# Antibody edits against a Nocardia regulator of ribonuclease activity B domain

The binder, an antibody Fv, covered a patch of strands, helices and loops on the Nocardia regulator of ribonuclease activity B domain-containing protein. All structures and binding effects described here were computed, not measured.

Target: MTGTNTTYEHFIYGPTEQALARVADELTAAGYLVLDPPDFDSWRADRDPGIGWGLTAYGSLDKAFADAGRDDIEAACTKHGARYDGGGCFIAPPNPRD

Starting binder: VH: QVQLQESGPGLVKPSETLSLTCTVSGFFGKRAKYHWVRQAPGKGLEWLGVINYNGLAFYNTPFTSRLTISVDTSKNQFSLKLSSVTAADTAVYYCARDHSNYLLHWGQGTLVTVSS VL: EIVLTQSPDFQSVTPKEKVTITCRASQSVRDVLHWYQQKPDQSPKLLIKHASTLLSGIPSRFSGSGSGTDFTLTINSLEAEDAATYYCQQQFSPLLTFGQGTKLEIK

Predicted complex (target, then binder):
């Protein structure tokens, strides 16, 4: 892992586009970066029926692994019927990308 | 149900190019990543590389000069080409779909033998 | 490259016993560590994601623990169908790696 991998990519899934748009609004207000609108991933339904919409949010590595550092994501997900599916380090594009 | 299926020649001559295709049911979405993993007979799993929806690929270090992974979203396929093969490249080759940074769906695997 | 070292390489086990498999990473992978089961002549199957989260449909006798560099897969009451090779895998870095595998056989 090089110094170019400075962000943590969070994966969120939910039952509707609107639910994830609401999660995206909350996470943006909390300082996360959301670059793309929610989109449908038909493969998700194999393991979690009815949870086919996906959202990706970027945050700092330090916050992602701090004590209670994911509580705001998990709270936003619970509030809107979404599920937090964890994440990983990624070679982050410079933001904003477009 | 999500399915991945590897296809391609089972026998490849040394020094030639190994070429495989993975056909994916429901190949769609910006968050999907597609991997190739191989397993030499009696050995462990070896990750080869990954490609995303946009065609951006990342390869395991030993393979950067010989490996190309490509994607054709119109056919729900992604492909592997491994050039200059030797007997050490004999393995079962798996394709797999990355679901939120874990490999949830795997193909059944296809044996490729490198032999004269 | 993050090297994952599993222990043991091989274990012959008796049904209903508790089995513990360890995975040690050469540097922290936080919780981005997953466990797979591979039965003979089959593709790998994901059991546990993010160190401790059991996939839907996986028997509750399987559990995972750990964070950082030291991880454990536990089978709390082994059944005959659990005879397989088990792999840990990290995806904390873009350069994905697997452990060397742990083969379990039934006595």
């Amino acid at each position: 892992m090089t110094g170019t991998n400075t962000t943590y990519e969070h994966f969120i899934y939910g039952p509707t586009e609107q639910a994830l748009a609401r999660v995206a609004d909350e996470l943006t207000a909390a300082g996360y970066l959301v670059l793309d609108p929610p989109d449908f991933d038909s493969w998700r339904a194999d393991r979690d029926p009815g949870i086919g919409w996906g959202l990706t949010a970027y945050g700092s590595l330090d916050k992602a692994f701090a004590d209670a550092g994911r509580d705001d994501i998990e709270a936003a997900c619970t509030k809107h019927g979404a599920r937090y599916d964890g994440g990983g380090c990624f070679i982050a594009p410079p933001n904003p990308r477009d | 149900q999500v399915q991945l299926q590897e296809s391609g020649p089972g026998l490849v001559k040394p020094s030639e190019t190994l070429s495989l295709t993975c056909t994916v049911s429901g190949f769609f979405g910006k968050r999907a990543k597609y991997h190739w993993v191989r397993q030499a007979p009696g050995k462990g799993l070896e990750w080869l590389g990954v490609i995303n929806y946009n065609g951006l690929a990342f390869y395991n270090t030993p393979f950067t000069s010989r490996l190309t992974i490509s994607v054709d979203t119109s056919k729900n396929q992604f492909s592997l080409k491994l050039s200059s093969v030797t007997a050490a490249d004999t393995a079962v080759y798996y394709c797999a779909r990355d679901h939120s940074n874990y490999l949830l769906h795997w193909g059944q695997g296809t044996l490729v033998t490198v032999s004269s | 490259e993050i090297v994952l070292t599993q222990s043991p390489d091989f274990q012959s086990v008796t049904p209903k016993e508790k089995v513990t498999i360890t995975c040690r990473a050469s540097q922290s992978v936080r919780d981005v560590l997953h466990w797979y089961q591979q039965k003979p002549d089959q593709s790998p199957k994901l059991l546990i994601k993010h160190a401790s989260t059991l996939l839907s449909g996986i028997p509750s006798r399987f559990s995972g623990s750990g964070s950082g560099t030291d991880f454990t897969l536990t089978i709390n009451s082994l059944e005959a169908e659990d005879a397989a090779t088990y792999y840990c895998q990290q995806q904390f870095s873009p350069l994905l790696t697997f452990g060397q595998g742990t083969k379990l056989e039934i006595k």

Numbering is sequential along each chain. Binder residues carry HC (heavy chain) or LC (light chain); unlabelled residues belong to the target.

Initially, HC CDR3 lay across strand residues F11, Y13 and D85 and reached the loop bearing D41, W43 and R44. The light chain met helical L61, F65 and R70. Each round was compared with the reference, the best design up to then.

## Round 1: HC H99->G/HC Y102->F/LC K49->M

These edits, placed in the starting design, left predicted binding about where it was. HC G99 traded W43 packing for a backbone hydrogen bond to Y13. HC F102, lacking the hydroxyl, lost hydrogen bonds to R44 and D85. LC M49 removed both a like-charge encounter with R44 and a salt bridge to D85. Gains and losses may have cancelled, and no edit was kept.

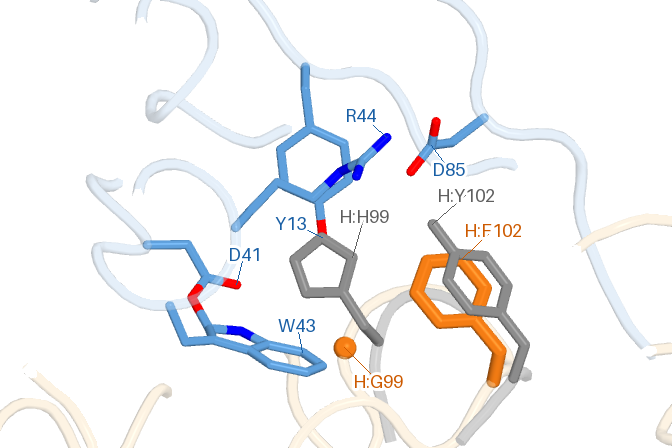
HC H99->G/HC Y102->F near Y13, W43, R44 and D85, with old side chains gray, new ones orange and target residues blue. Only one of the repeated predictions is pictured each time, with dashes for its possible hydrogen bonds; the discussion ignores those that don't recur across predictions.

## Round 2: HC S100->F

Relative to the reference, HC S100->F was predicted to bind about equally. Serine had touched F11 and hydrogen-bonded to Y13 and D85; phenylalanine lay against R44 and D85 in a shifted pose. New packing perhaps offset the lost bonds. Serine stayed.

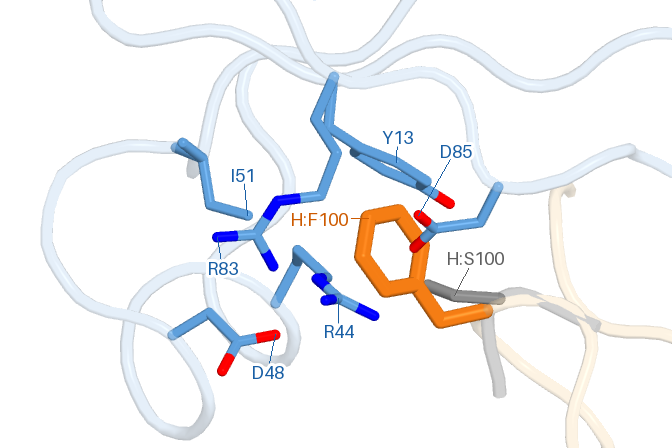
HC S100->F near Y13, R44 and D85, with the old binder laid onto the new pose.

## Round 3: LC F92->Y

With LC F92->Y in CDR3, the modelled binder appeared to match the reference. The ring still met L61 and F65 but left C89 as the pose moved. The added hydroxyl found no steady partner, and the edit was dropped.

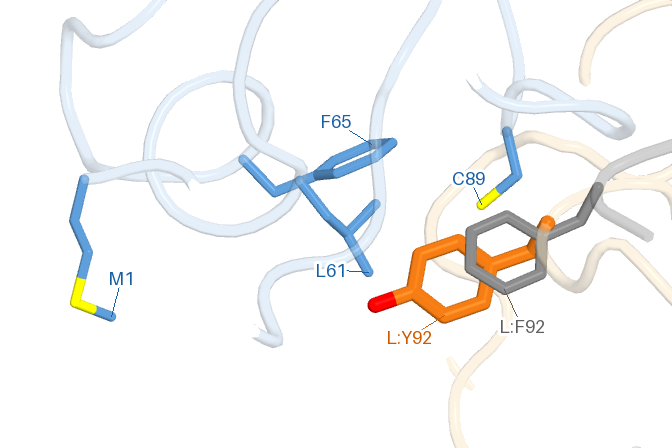
LC F92->Y beside L61, F65 and C89.

## Round 4: LC R30->V

The LC R30->V form performed on a par with the reference in prediction. Both residues rested against F65 from CDR1, suggesting that this contact needed no positive charge. Arginine remained.

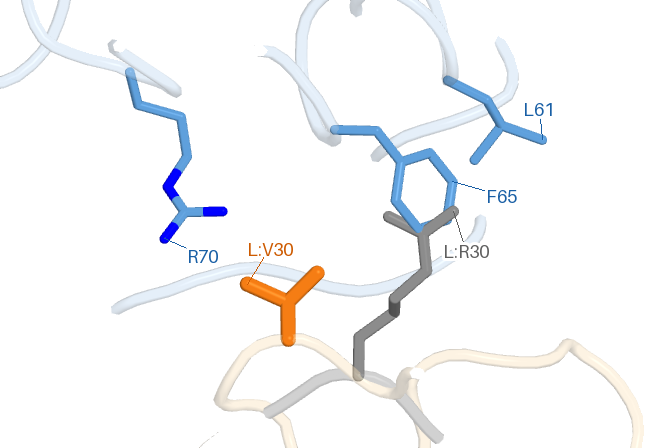
LC R30->V near L61, F65 and R70.

## Round 5: HC S100->M

Placing HC S100->M in the reference left computed binding essentially unchanged. Methionine exchanged serine's hydrogen bonds for packing against W43 and R44. Again the pose shifted, perhaps accommodating the bulk, and the edit was set aside.

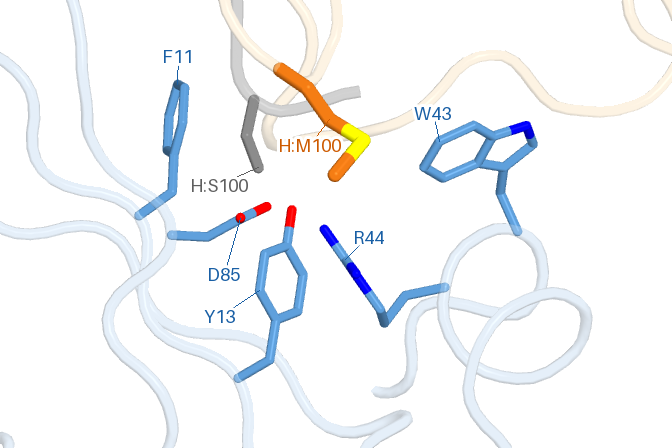
HC S100->M among Y13, W43, R44 and D85.

## Round 6: HC G29->D/HC L56->F/HC D98->S

This combination was predicted to bind much like the reference. In CDR1, HC D29 formed a salt bridge to R44 where glycine had made no steady contact, but its proximity to negative D41 possibly offset that. HC positions 56 and 98 lacked steady target contacts before and after. Nothing was carried forward.

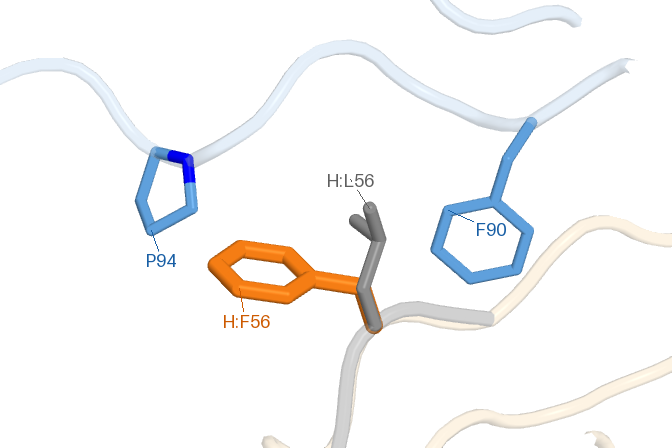
HC L56->F near target F90 and P94, with the old binder laid onto the new pose.

## Round 7: HC H99->N

With HC H99->N in place, the binder was predicted to outbind the reference. Histidine had only leaned on W43. Asparagine preserved that contact and added hydrogen bonds to D41 and, through its backbone, Y13, while LC H50 engaged D85. The smaller amide probably fitted this polar spot better. This design became the reference.

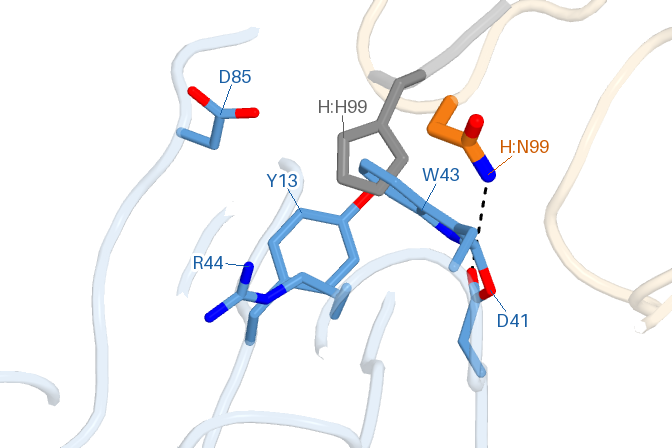
HC H99->N beside Y13, D41 and W43.

## Round 8: HC S100->Y

The HC S100->Y form performed worse than the reference in prediction. Tyrosine contacted F11, Y13 and W43 and bonded to D41, but serine's hydrogen bonds disappeared and HC N99 lost D41 and W43. The ring may have competed with its neighbour. Serine was retained.

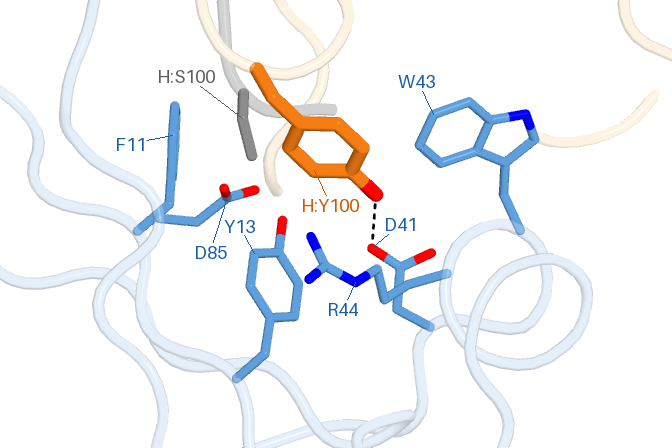
HC S100->Y among F11, Y13, D41 and W43.

## Round 9: LC L96->Y

LC L96->Y, placed in the reference, shifted predicted binding favorably. The CDR3 leucine had made no steady contact, and tyrosine only grazed C89. Elsewhere, packing on W43 passed from HC N99 and HC L104 to HC L4 and HC V24. These contacts did not clearly explain the gain. The edit joined the reference.

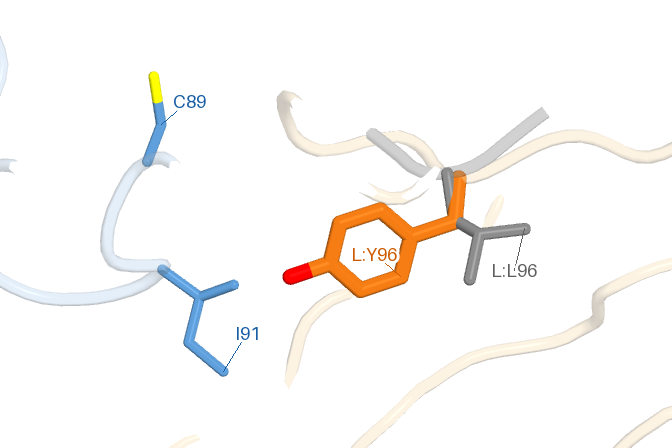
LC L96->Y near C89 and I91.

## Round 10: LC Q91->N

Relative to the reference, LC Q91->N was expected to bind worse. Glutamine had brushed G88; asparagine brushed C89. Neighbouring LC F92 lost its backbone-to-backbone hydrogen bond with C89, so the longer side chain may have supported the CDR3 shape. Glutamine stayed.

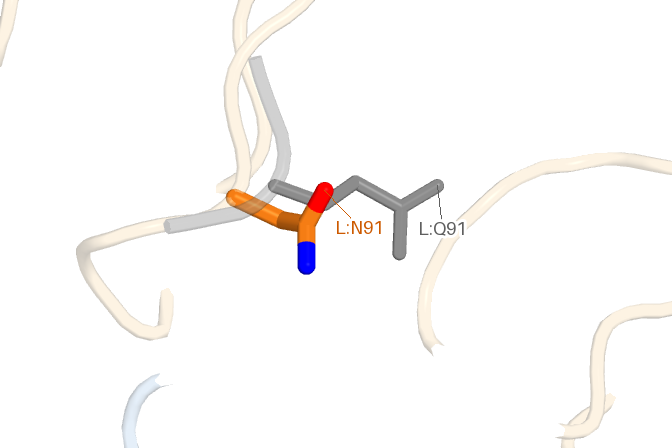
LC Q91->N, with no target residue close enough to draw.

## Round 11: HC S100->D

With HC S100->D, the modelled binder fell far short of the reference. Aspartate still bonded to Y13 and gained a salt bridge to R44, but put negative charge beside D85, formerly serine's partner. The HC R97 salt bridge to D41 and hydrogen bonds from HC N99 and HC Y102 also vanished. Repulsion plausibly unsettled the loop, and the edit was discarded.

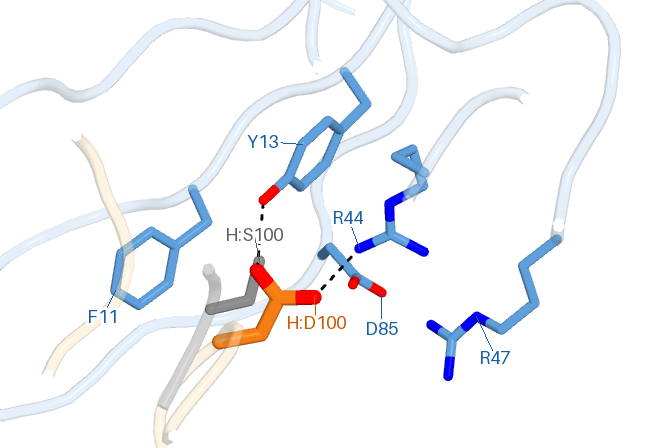
HC S100->D beside Y13, R44 and D85.

## Round 12: HC N101->S/LC R30->G/LC L55->E

This form performed better than the reference in prediction. HC S101 and LC G30 loosened their predecessors' contacts with F11 and F65, respectively. In CDR2, LC E55 formed salt bridges to R44 and R47, where leucine had no steady partner. Charge pairing was a plausible cause, though this round could not separate the edits. All three entered the reference.

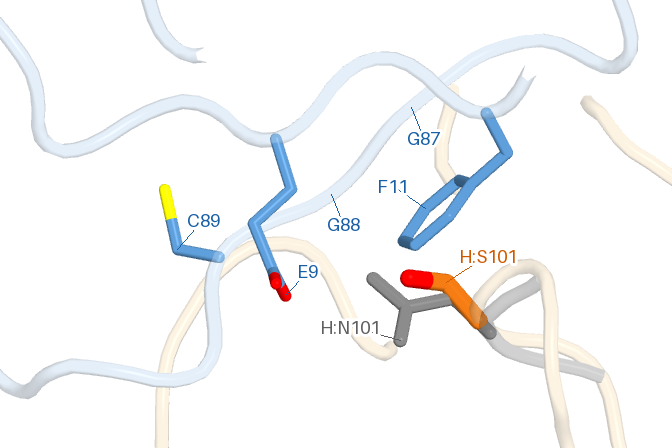
HC N101->S near F11, G87 and G88.

## Round 13: LC E55->L

Returning leucine to the reference through LC E55->L shifted computed binding unfavorably. Both salt bridges gave way to a faint contact with R47. This reversal isolated glutamate as a contributor, probably through its charge, without establishing what its companion edits did. Glutamate was kept.

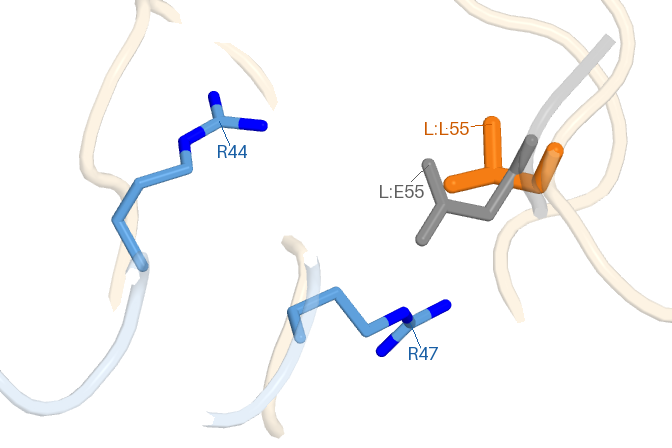
LC E55->L beside R44 and R47.

## Round 14: HC S100->H

Relative to the reference, HC S100->H was predicted to bind far worse. Histidine hydrogen-bonded to R44 and D85 but no longer to Y13, and HC positions 99, 100 and 102 all lost W43 packing. Crowding was possible, although the contacts did not fully explain so large a loss. Serine remained.

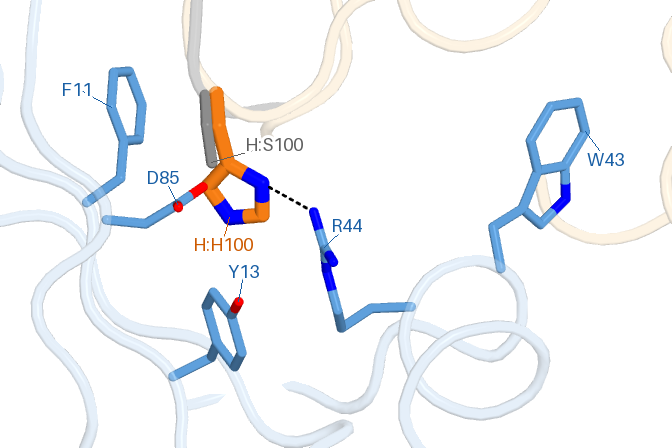
HC S100->H among Y13, W43, R44 and D85.

## Round 15: HC D98->T

With HC D98->T, the modelled binder appeared to underperform the reference. Neither residue steadily touched the target, yet HC F27 lost F40, and HC V50 and HC N52 lost F90. Any effect was presumably indirect, and serine here had been tolerated within round 6's combination. Aspartate stayed.

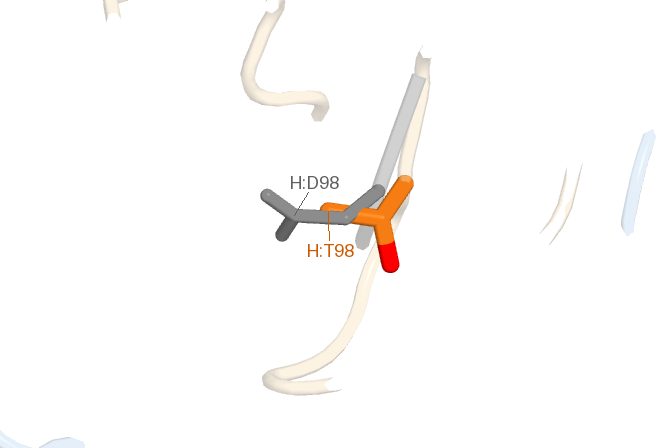
HC D98->T, with no target residue near enough to show.

## The design with HC H99->N/HC N101->S/LC R30->G/LC L55->E/LC L96->Y

The round 12 design was the best overall, predicted to bind far better than the start, with a confidently modelled interface.

Final binder: VH: QVQLQESGPGLVKPSETLSLTCTVSGFFGKRAKYHWVRQAPGKGLEWLGVINYNGLAFYNTPFTSRLTISVDTSKNQFSLKLSSVTAADTAVYYCARDNSSYLLHWGQGTLVTVSS VL: EIVLTQSPDFQSVTPKEKVTITCRASQSVGDVLHWYQQKPDQSPKLLIKHASTLESGIPSRFSGSGSGTDFTLTINSLEAEDAATYYCQQQFSPLYTFGQGTKLEIK

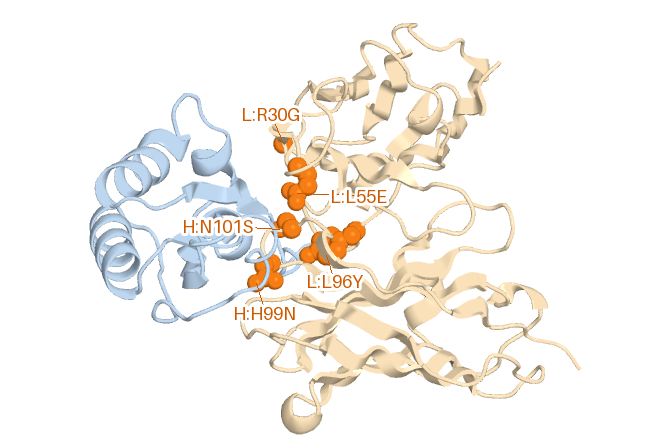
The final complex, with the target pale blue, the binder pale orange and side chains that differ from the start as orange spheres.

## What this target wants

The predictions favored compact polar residues in HC CDR3: HC N99 toward Y13 and D41, and HC S100 bonding to Y13 and D85. The charged loop suited complementary charges, with LC E55 facing R44 and R47, and HC R31 and HC R97, both untested, facing its aspartates. They also favored aromatic LC Y96, which finally bonded to the C89 backbone, while either ring tried at LC 92 covered L61 and F65.

The predictions argued against shortening LC Q91, making LC 55 hydrophobic or putting threonine at HC 98. Above all, no replacement improved on HC S100: phenylalanine and methionine were tolerated in the starting design with shifted poses, whereas in later references tyrosine fared worse, and aspartate and histidine far worse.